The target was a bacterial protein containing DUF6915, a domain of unknown function. Its binding site combined an exposed stretch of strand with neighbouring loops and helices, offering backbone groups, hydrophobic side chains and several charges.

Target sequence: MHPFHHARSSAKQFGGKWRDYIEIHNWFDLTKGNFADVRHRAMRHHAEGIFWCEEKFGVVIMNSAGHEMPTRLIGEQHVREDCGFIPSMQRWLLSMRVDDWMIKMPEETKPIYKELMKE

Starting nanobody: QVQLQESGGGLVQAGGSLRLSCAASGSTIKYALSGWYRQAPGKEREFVAAINQNDRINYADSVKGRFTISRDNAKNTVYLQMNSLKPEDTAVYYCAVRDRTGINQRYWGQGTQVTVSS

This is the structural model for those sequences.
């Protein structure tokens, strides 16, 4: 979903105008510039990413209608709209294959380690 | 005890400018959501402008482009620069601060009168 559609959804859900929310939604999707594939979402579309959003924008913002908005609600909305739920960062990482370059150990132990990680 | 003291109100001609100040004590505005509200006679109090601890600023549509909120953390003071004033801006202006470090309570100043003559 494009950040503009998220921002319009925020305005419909929380009041105010879409411009009140667009910068937060752009921030979640900015990683698309690093990786033009849906997997760019692994960088910010999770519970920890919502916490980072609060650190960047503040835990509360004011919309143009004068409503105090918990930033967490805006972040949760974005992630749910794109993912259907709020995964943890661990949930994303557990979908990754473990490749040899991720592991620095003697070559003879690598097959044993990989077999253990399967179980 | 949190105390908010507004100043800078007065009488001004339409098209003129005023700068409101809100000096805070008992709360550190660096960590707070600070804002300005106004109430004209016979009307509900309405939002004007706010600034949060990360310098995120929002304005009511009726004042956007004419008013500027700012903050000086060293002086623990919030400002409202009001330009291109109109008779419909006539109201009592209130400073408000939401302090997150305690009970998460909003505190209000006593208000300062702004009157814009046509």
């Amino acid at each position: 979903m494009h950040p503009f559609h998220h921002a319009r959804s925020s305005a419909k859900q929380f009041g105010g105008k879409w411009r009140d929310y667009i910068e937060i939604h752009n921030w979640f999707d900015l990683t698309k510039g690093n990786f033009a594939d849906v997997r760019h979402r692994a960088m910010r579309h999770h519970a920890e990413g919502i916490f980072w959003c609060e650190e960047k924008f503040g835990v509360v913002i004011m919309n143009s209608a004068g409503h105090e908005m918990p930033t967490r609600l805006i972040g949760e909305q974005h992630v749910r709209e794109d993912c259907g739920f709020i995964p943890s960062m661990q949930r994303w990482l557990l979908s990754m294959r473990v490749d040899d370059w991720m592991i620095k150990m003697p070559e003879e132990t690598k097959p044993i380690y990989k077999e253990l990680m399967k179980e | 005890q949190v105390q908010l003291q507004e100043s800078g109100g007065g009488l001004v001609q339409a098209g003129g400018s005023l700068r409101l100040s809100c000096a805070a004590s008992g709360s550190t505005i660096k960590y707070a959501l600070s804002g300005w509200y106004r109430q004209a006679p016979g009307k509900e109090r309405e939002f004007v402008a706010a600034i949060n601890q990360n310098d995120r600023i929002n304005y009511a549509d009726s004042v956007k482009g004419r008013f500027t909120i700012s903050r000086d953390n060293a002086k623990n003071t919030v400002y409202l620069q009001m330009n291109s004033l109109k008779p419909e801006d006539t109201a009592v202006y209130y400073c408000a601060v939401r302090d997150r470090t305690g009970i998460n309570q909003r505190y209000w100043g006593q208000g300062t009168q702004v009157t814009v003559s046509s």

Numbering runs sequentially along each chain, not by an antibody scheme. All structures and binding outcomes were computed, and none was measured at the bench.

Initially, the nanobody's CDR2 hydrogen-bonded to the target backbone between Glu55 and Met62. Binder Phe47 and Ala50 lay against target Met62, while CDR3 formed salt bridges with target Glu68. Each mutant was built on, and compared with, the best design so far, called the template.

## Mutant 1: p.Tyr59Leu

The change p.Tyr59Leu in CDR2 was predicted to be harmful. Binder Tyr59 had only grazed target Ser64, and the mutant could not be placed reliably on the target. So marginal a contact did not explain the loss; the ring may have supported the nanobody's own structure.

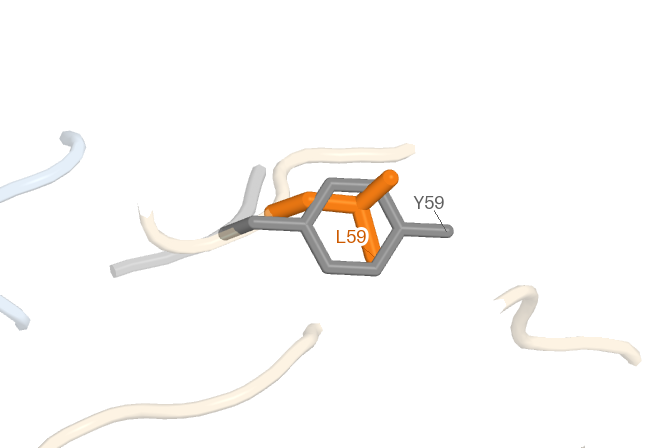
The p.Tyr59Leu site, old side chain gray and new orange, with no target residue (blue in other close-ups) near enough to draw. The close-ups each come from a single predicted structure, whose polar contacts are dashed; the discussion ignores those that don't recur across predictions.

## Mutant 2: p.Arg100Tyr

With p.Arg100Tyr in CDR3, predicted affinity increased. The arginine had rested on target Val59 and Val60, and the tyrosine rested on Val60. An uncharged ring plausibly suited this hydrophobic surface better than a flexible, charged chain. This mutant became the template.

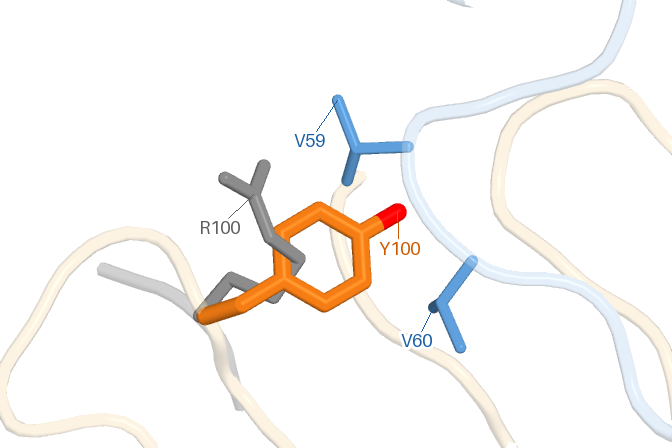
The p.Arg100Tyr change beside target Val59 and Val60.

## Mutant 3: p.Ala50Val

In CDR2, p.Ala50Val was predicted to destabilize the complex severely. Binder Ala50 had fitted against target Met62, whereas valine left no trustworthy binding arrangement. There was probably no room for two more methyl groups.

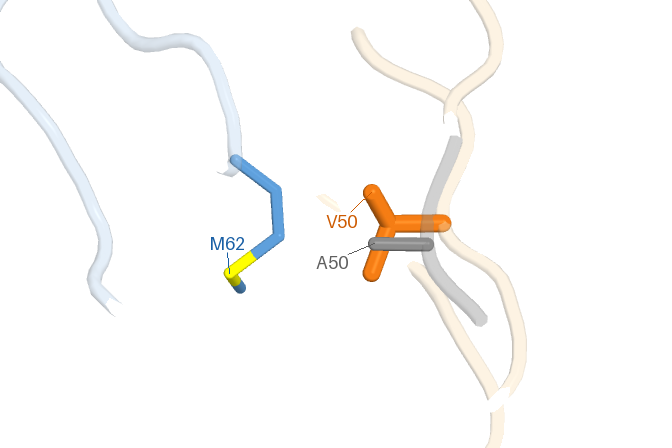
The p.Ala50Val change beside target Met62.

## Mutant 4: p.Asn58Thr

The CDR2 change p.Asn58Thr was expected to enhance affinity. Asparagine had hydrogen-bonded to target Asp20 and the Met62 backbone. Threonine gave up the first bond, kept the second and nestled against target Met62, Asn63 and Ser64. Close packing apparently outweighed the lost polar contact, and the change was retained.

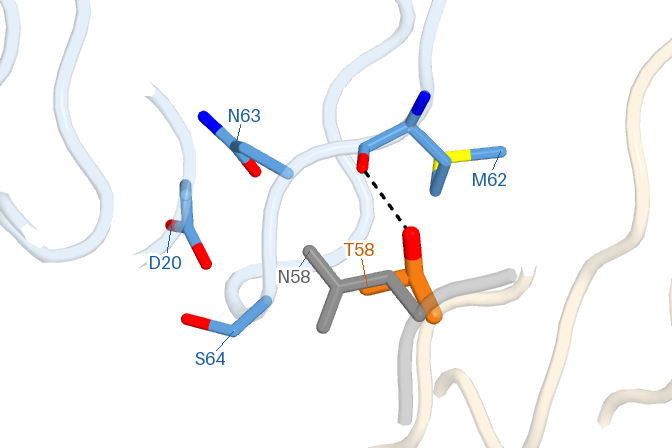
The p.Asn58Thr change with target Asp20, Met62, Asn63 and Ser64.

## Mutant 5: p.Asn104Arg and p.Arg106Lys

Together, p.Asn104Arg and p.Arg106Lys in CDR3 were predicted to boost binding. Binder Lys106 preserved the salt bridge to target Glu68, and position 104 had no lasting contact before or after. Extra positive charge near the glutamate may have helped, but neither change was tested alone. Both entered the template.

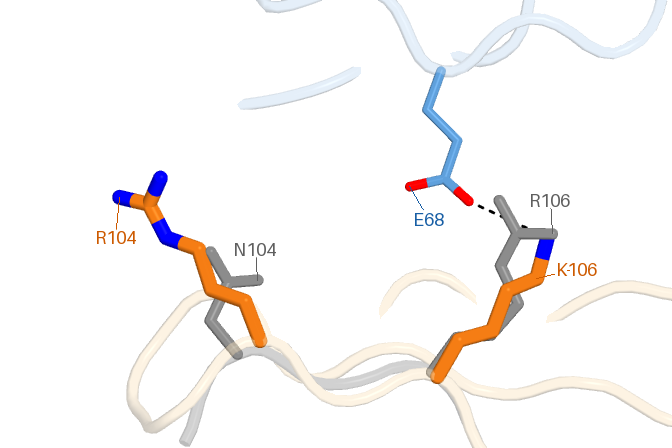
The p.Arg106Lys and p.Asn104Arg changes with target Glu68.

## Mutant 6: p.Gln53Ser and p.Arg98Thr

Pairing p.Gln53Ser in CDR2 with p.Arg98Thr in CDR3 was predicted to be harmless. Binder Gln53 had brushed target Gly58, Val59 and Val60, while serine brushed only Gly58. Binder Thr98 replaced a salt bridge to target Glu68 with a hydrogen bond, and binder Arg104 gained a bridge there, perhaps compensating. The template stood.

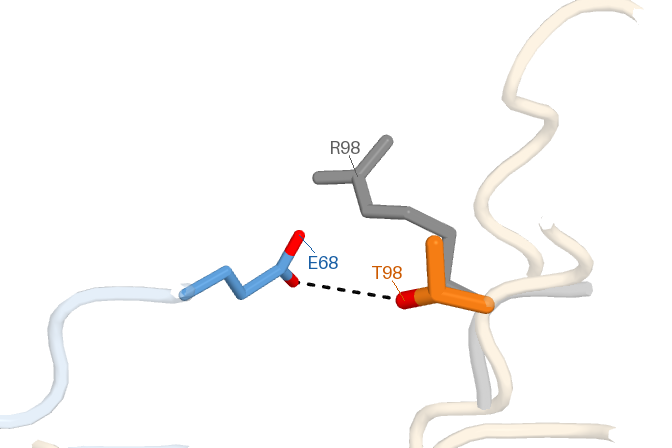
The p.Arg98Thr change beside target Glu68.

## Mutant 7: p.Gln53Asp

Predicted affinity decreased with p.Gln53Asp. The aspartate pressed more closely on target Gly58 and Val59 and hydrogen-bonded to the Val59 backbone. However, binder Leu33 and Thr58 lost packing on target Val60 and Ser64, respectively, and binder Asn54 lost its bond to the target Lys56 backbone. The local gain seemed to disturb the wider fit.

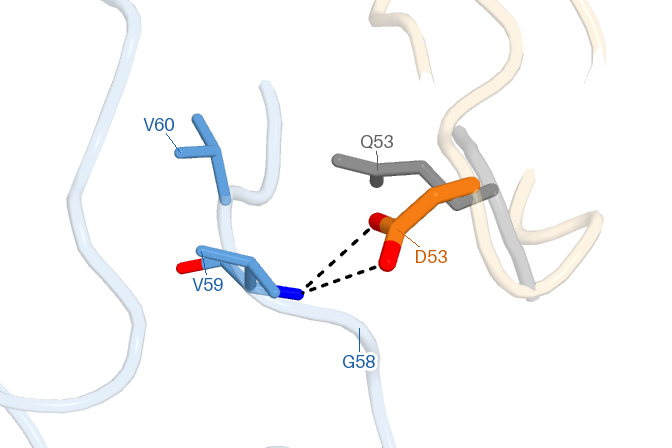
The p.Gln53Asp change with target Gly58, Val59 and Val60.

## Mutant 8: p.Thr28Ser

In CDR1, p.Thr28Ser left predicted affinity essentially unchanged. Neither side chain engaged the target consistently, and the change was not kept.

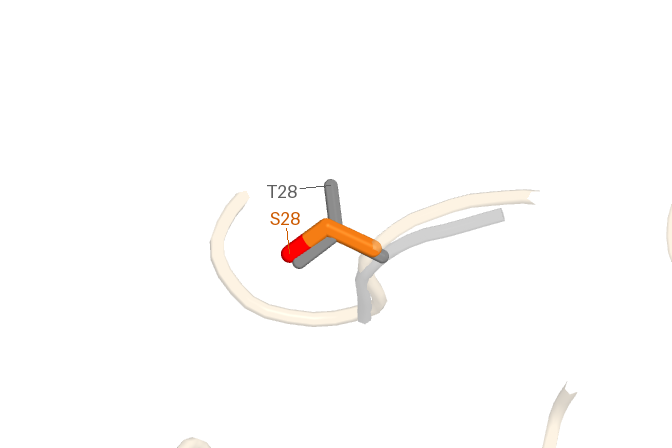
The p.Thr28Ser site, with no target residue close enough to show.

## Mutant 9: p.Leu33Met, p.Thr58Ser and p.Tyr100Asn

Combining p.Leu33Met, p.Thr58Ser and p.Tyr100Asn, one in each CDR, was expected to reduce affinity. Binder Met33 exchanged contact with target Glu68 for Ile61. Binder Ser58 kept its backbone bond but no longer lay against target Asn63 and Ser64. Binder Tyr100 had covered target Val60 and, in this template, hydrogen-bonded to Glu68; asparagine merely skimmed Val59. Reduced packing was a plausible cause, though no single change could be blamed.

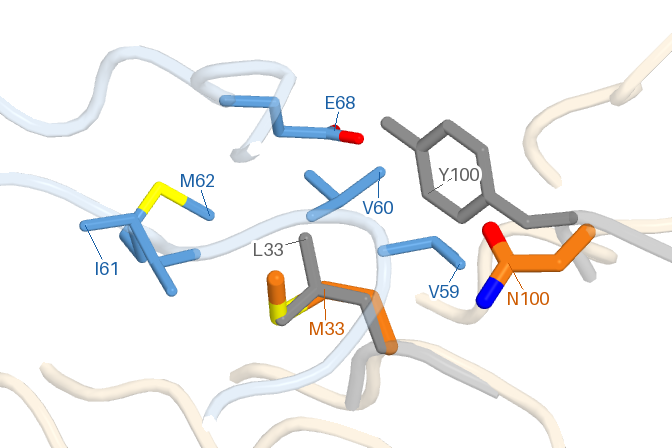
The p.Leu33Met and p.Tyr100Asn changes with target Val59 through Met62 and Glu68.

## Mutant 10: p.Arg98Thr

Alone, p.Arg98Thr was predicted to be neutral. Threonine touched and hydrogen-bonded to target Glu68, and binder Arg104 again supplied a salt bridge in place of the one lost. The two arginines appeared to be alternative partners. The template was unchanged.

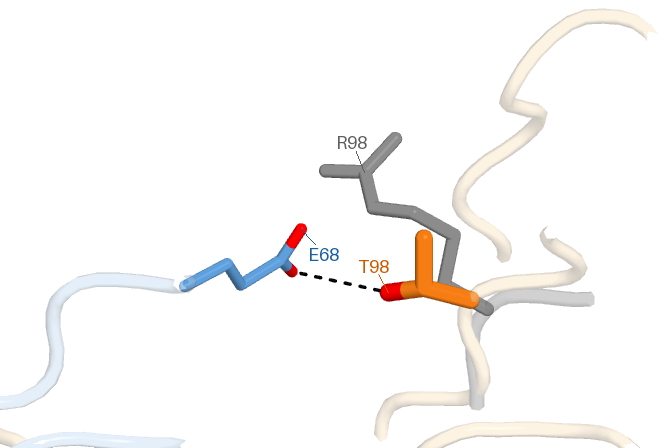
The p.Arg98Thr change next to target Glu68.

## Mutant 11: p.Arg56Val, p.Arg98Thr and p.Ile103Arg

The combination of p.Arg56Val in CDR2 with p.Arg98Thr and p.Ile103Arg in CDR3 was predicted to stabilize the complex. Binder Arg56 had formed a salt bridge with target Glu23 and touched Phe57, but also sat near the like-charged target Lys56. Valine removed both charge interactions and fitted against target Phe57 and Ile61.

Binder Thr98 only grazed target Glu68, which binder Arg104 now bridged, and position 103 remained without stable contacts. Binder Asp61 gained contact with target Lys17, while binder Leu33 lost target Val60. Hydrophobic packing and relief of repulsion at binder position 56 offered a plausible explanation, but that change was not isolated. All three were carried forward.

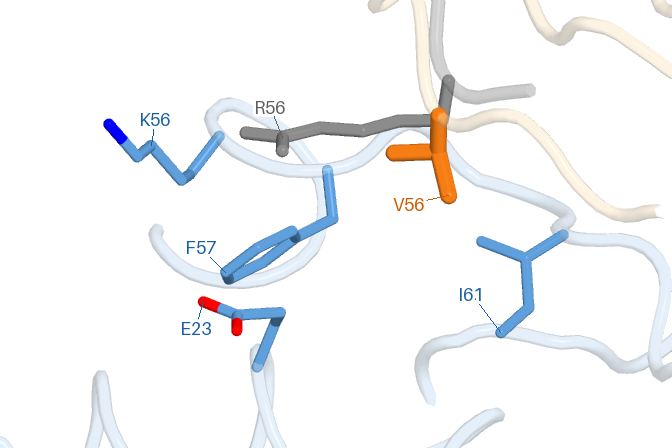
The p.Arg56Val change with target Glu23, Lys56, Phe57 and Ile61.

## Mutant 12: p.Asn54Asp

The CDR2 change p.Asn54Asp was predicted to diminish binding. Asparagine had hydrogen-bonded to the backbone of target Glu55, Lys56 and Gly58. Aspartate packed similarly but retained only the Gly58 bond. The likely reason was that an amide can donate hydrogen bonds to backbone carbonyls, whereas a carboxylate cannot.

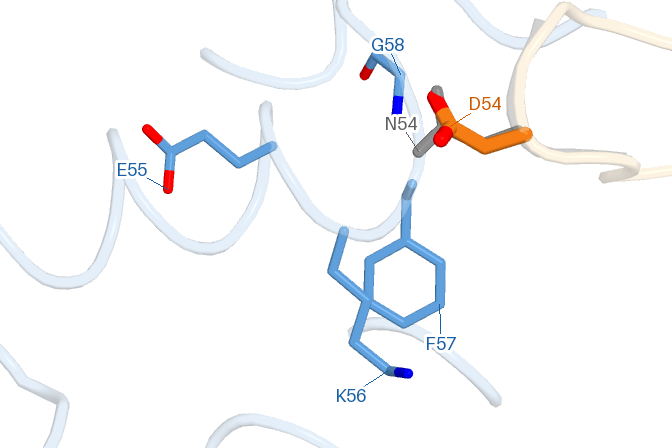
The p.Asn54Asp change with target Glu55, Lys56, Phe57 and Gly58.

## Mutant 13: p.Thr28Ser and p.Ser34Val

Two CDR1 changes, p.Thr28Ser and p.Ser34Val, were together predicted to be harmless. Neither position held a persistent target contact in either form, and the pair was set aside.

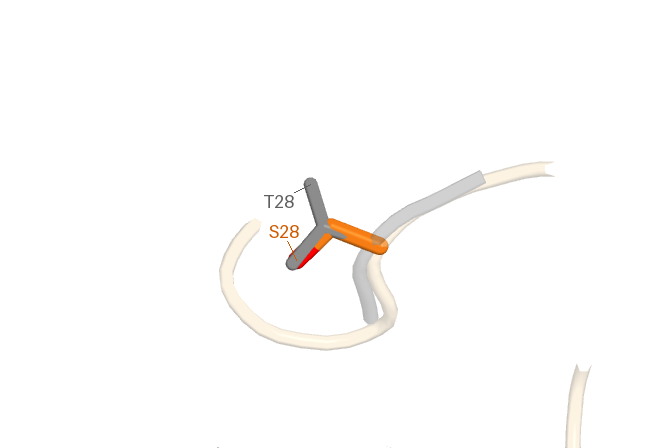
The p.Thr28Ser site, without nearby target residues.

## Mutant 14: p.Ser34Val, p.Asp99Tyr and p.Thr101Asp

Joining p.Ser34Val to the CDR3 changes p.Asp99Tyr and p.Thr101Asp made little difference to predicted affinity. None of these positions engaged the target steadily. Binder Asp61 lost its packing on target Lys17, suggesting that this contact was dispensable. The template remained in place.

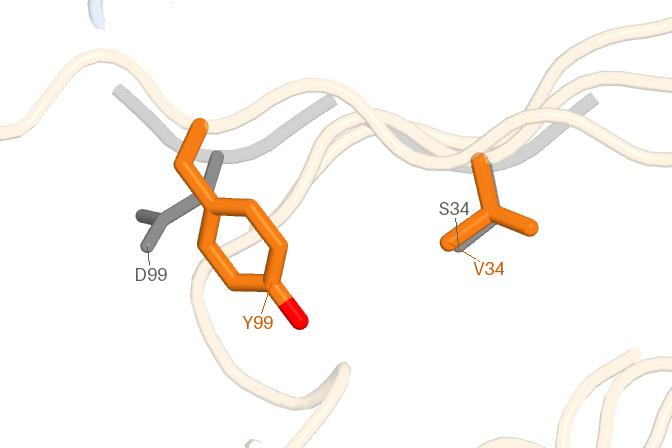
The p.Ser34Val and p.Asp99Tyr sites, with no target residue in drawing range.

## Mutant 15: p.Asp99Tyr

By itself, p.Asp99Tyr was expected neither to enhance nor to reduce affinity. Unlike its neighbour at binder position 100, this tyrosine found no lasting partner, just as the aspartate had found none. It was not adopted.

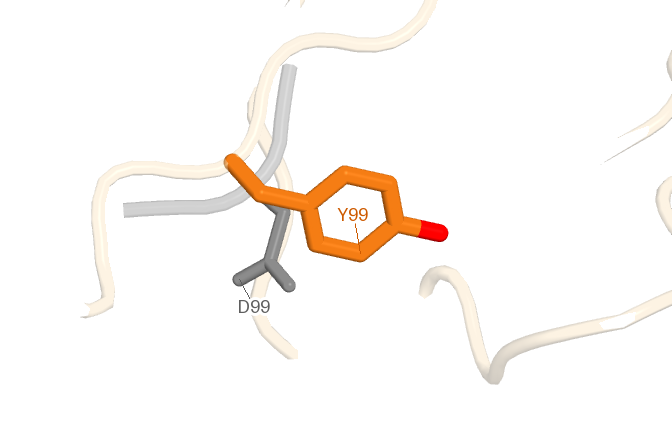
The p.Asp99Tyr site, with no target residue nearby.

## Mutant 16: p.Gln53Ser

Predicted affinity held steady with p.Gln53Ser alone. Packing on target Gly58 dwindled to a light touch, implying that the length of binder Gln53 contributed little. Glutamine was retained.

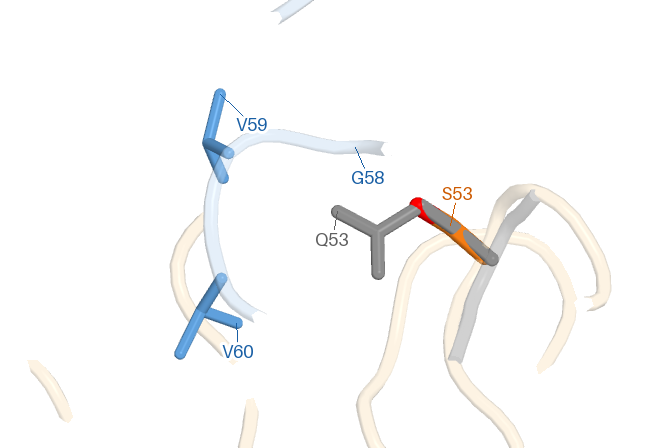
The p.Gln53Ser change with target Gly58, Val59 and Val60.

## Mutant 17: p.Thr28Ser

Repeated on the newer template, p.Thr28Ser was again predicted to be neutral. The position still had no regular target contact, and threonine stayed.

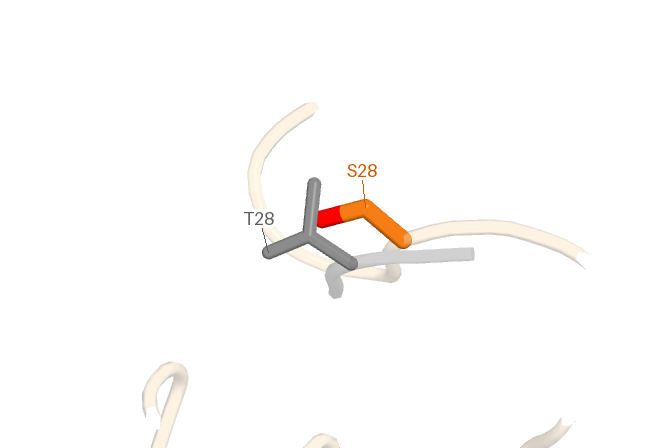
The p.Thr28Ser site, with no target residue near enough to appear.

## Mutant 18: p.Thr98Arg

The reversion p.Thr98Arg had no clear effect on predicted affinity. Arginine regained its packing and salt bridge with target Glu68, while binder Arg104 lost its own bridge. One partner had evidently replaced another, and the template kept threonine.

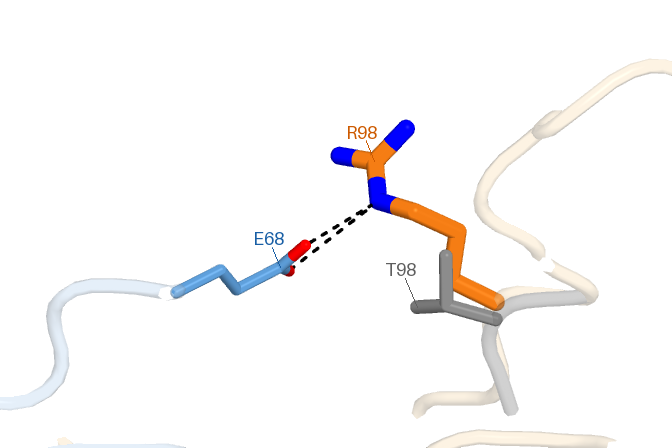
The p.Thr98Arg change beside target Glu68.

## Mutant 19: p.Thr28Ser and p.Tyr31Gly

In CDR1, p.Thr28Ser with p.Tyr31Gly was predicted to be harmless. Neither position contacted the target consistently, which probably explained why a whole aromatic side chain could be spared. The pair was not retained.

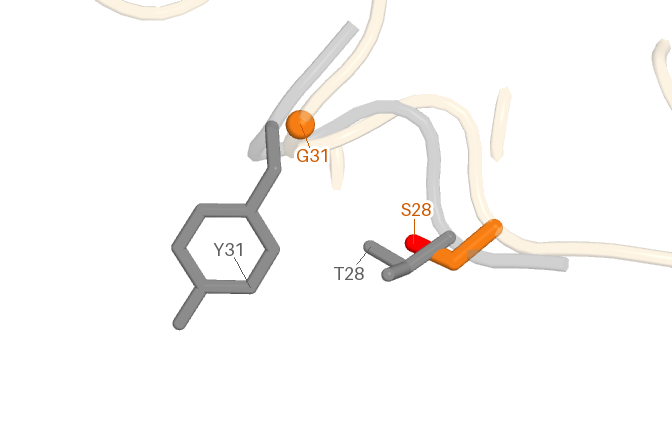
The p.Thr28Ser and p.Tyr31Gly sites, with no target residue close by.

## The final design and the target's preferences

The best design was mutant 11, carrying p.Arg56Val, p.Asn58Thr, p.Arg98Thr, p.Arg100Tyr, p.Ile103Arg, p.Asn104Arg and p.Arg106Lys. Its interface was modelled confidently, and its predicted binding was far better than that of the starting nanobody.

Final nanobody: QVQLQESGGGLVQAGGSLRLSCAASGSTIKYALSGWYRQAPGKEREFVAAINQNDVITYADSVKGRFTISRDNAKNTVYLQMNSLKPEDTAVYYCAVTDYTGRRQKYWGQGTQVTVSS

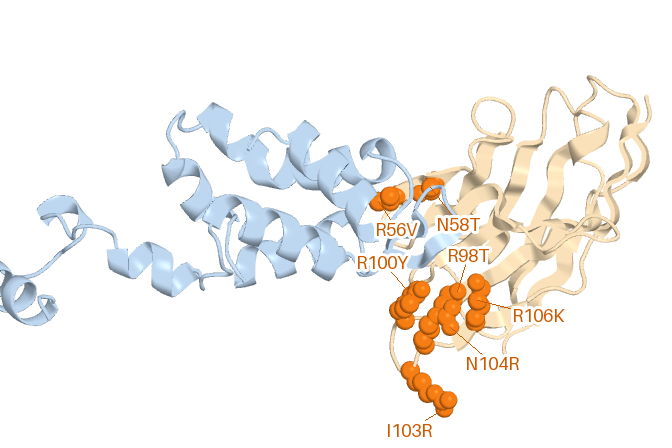
The final complex, target pale blue and binder pale orange, with side chains that differ from the start as orange spheres.

The predictions favored a CDR2 that hydrogen-bonded to the exposed target backbone through binder Asn52, Asn54 and Thr58, with an amide preferred at 54 and close-packing threonine at 58. Target Met62 was best met by the small binder Ala50, alongside Phe47. Binder Tyr100 suited target Val59 and Val60 while also reaching Glu68. Binder Val56 lay on target Phe57 and Ile61, although its benefit was seen only in combination.

Target Glu68 was served by two positive partners, binder Lys106 and an arginine at either 98 or 104. Binder positions 28, 31, 34, 99 and 101 tolerated the changes tried without predicted gain. The predictions argued against aspartate at binder positions 53 and 54, leucine in place of Tyr59 and, most strongly, added bulk at position 50.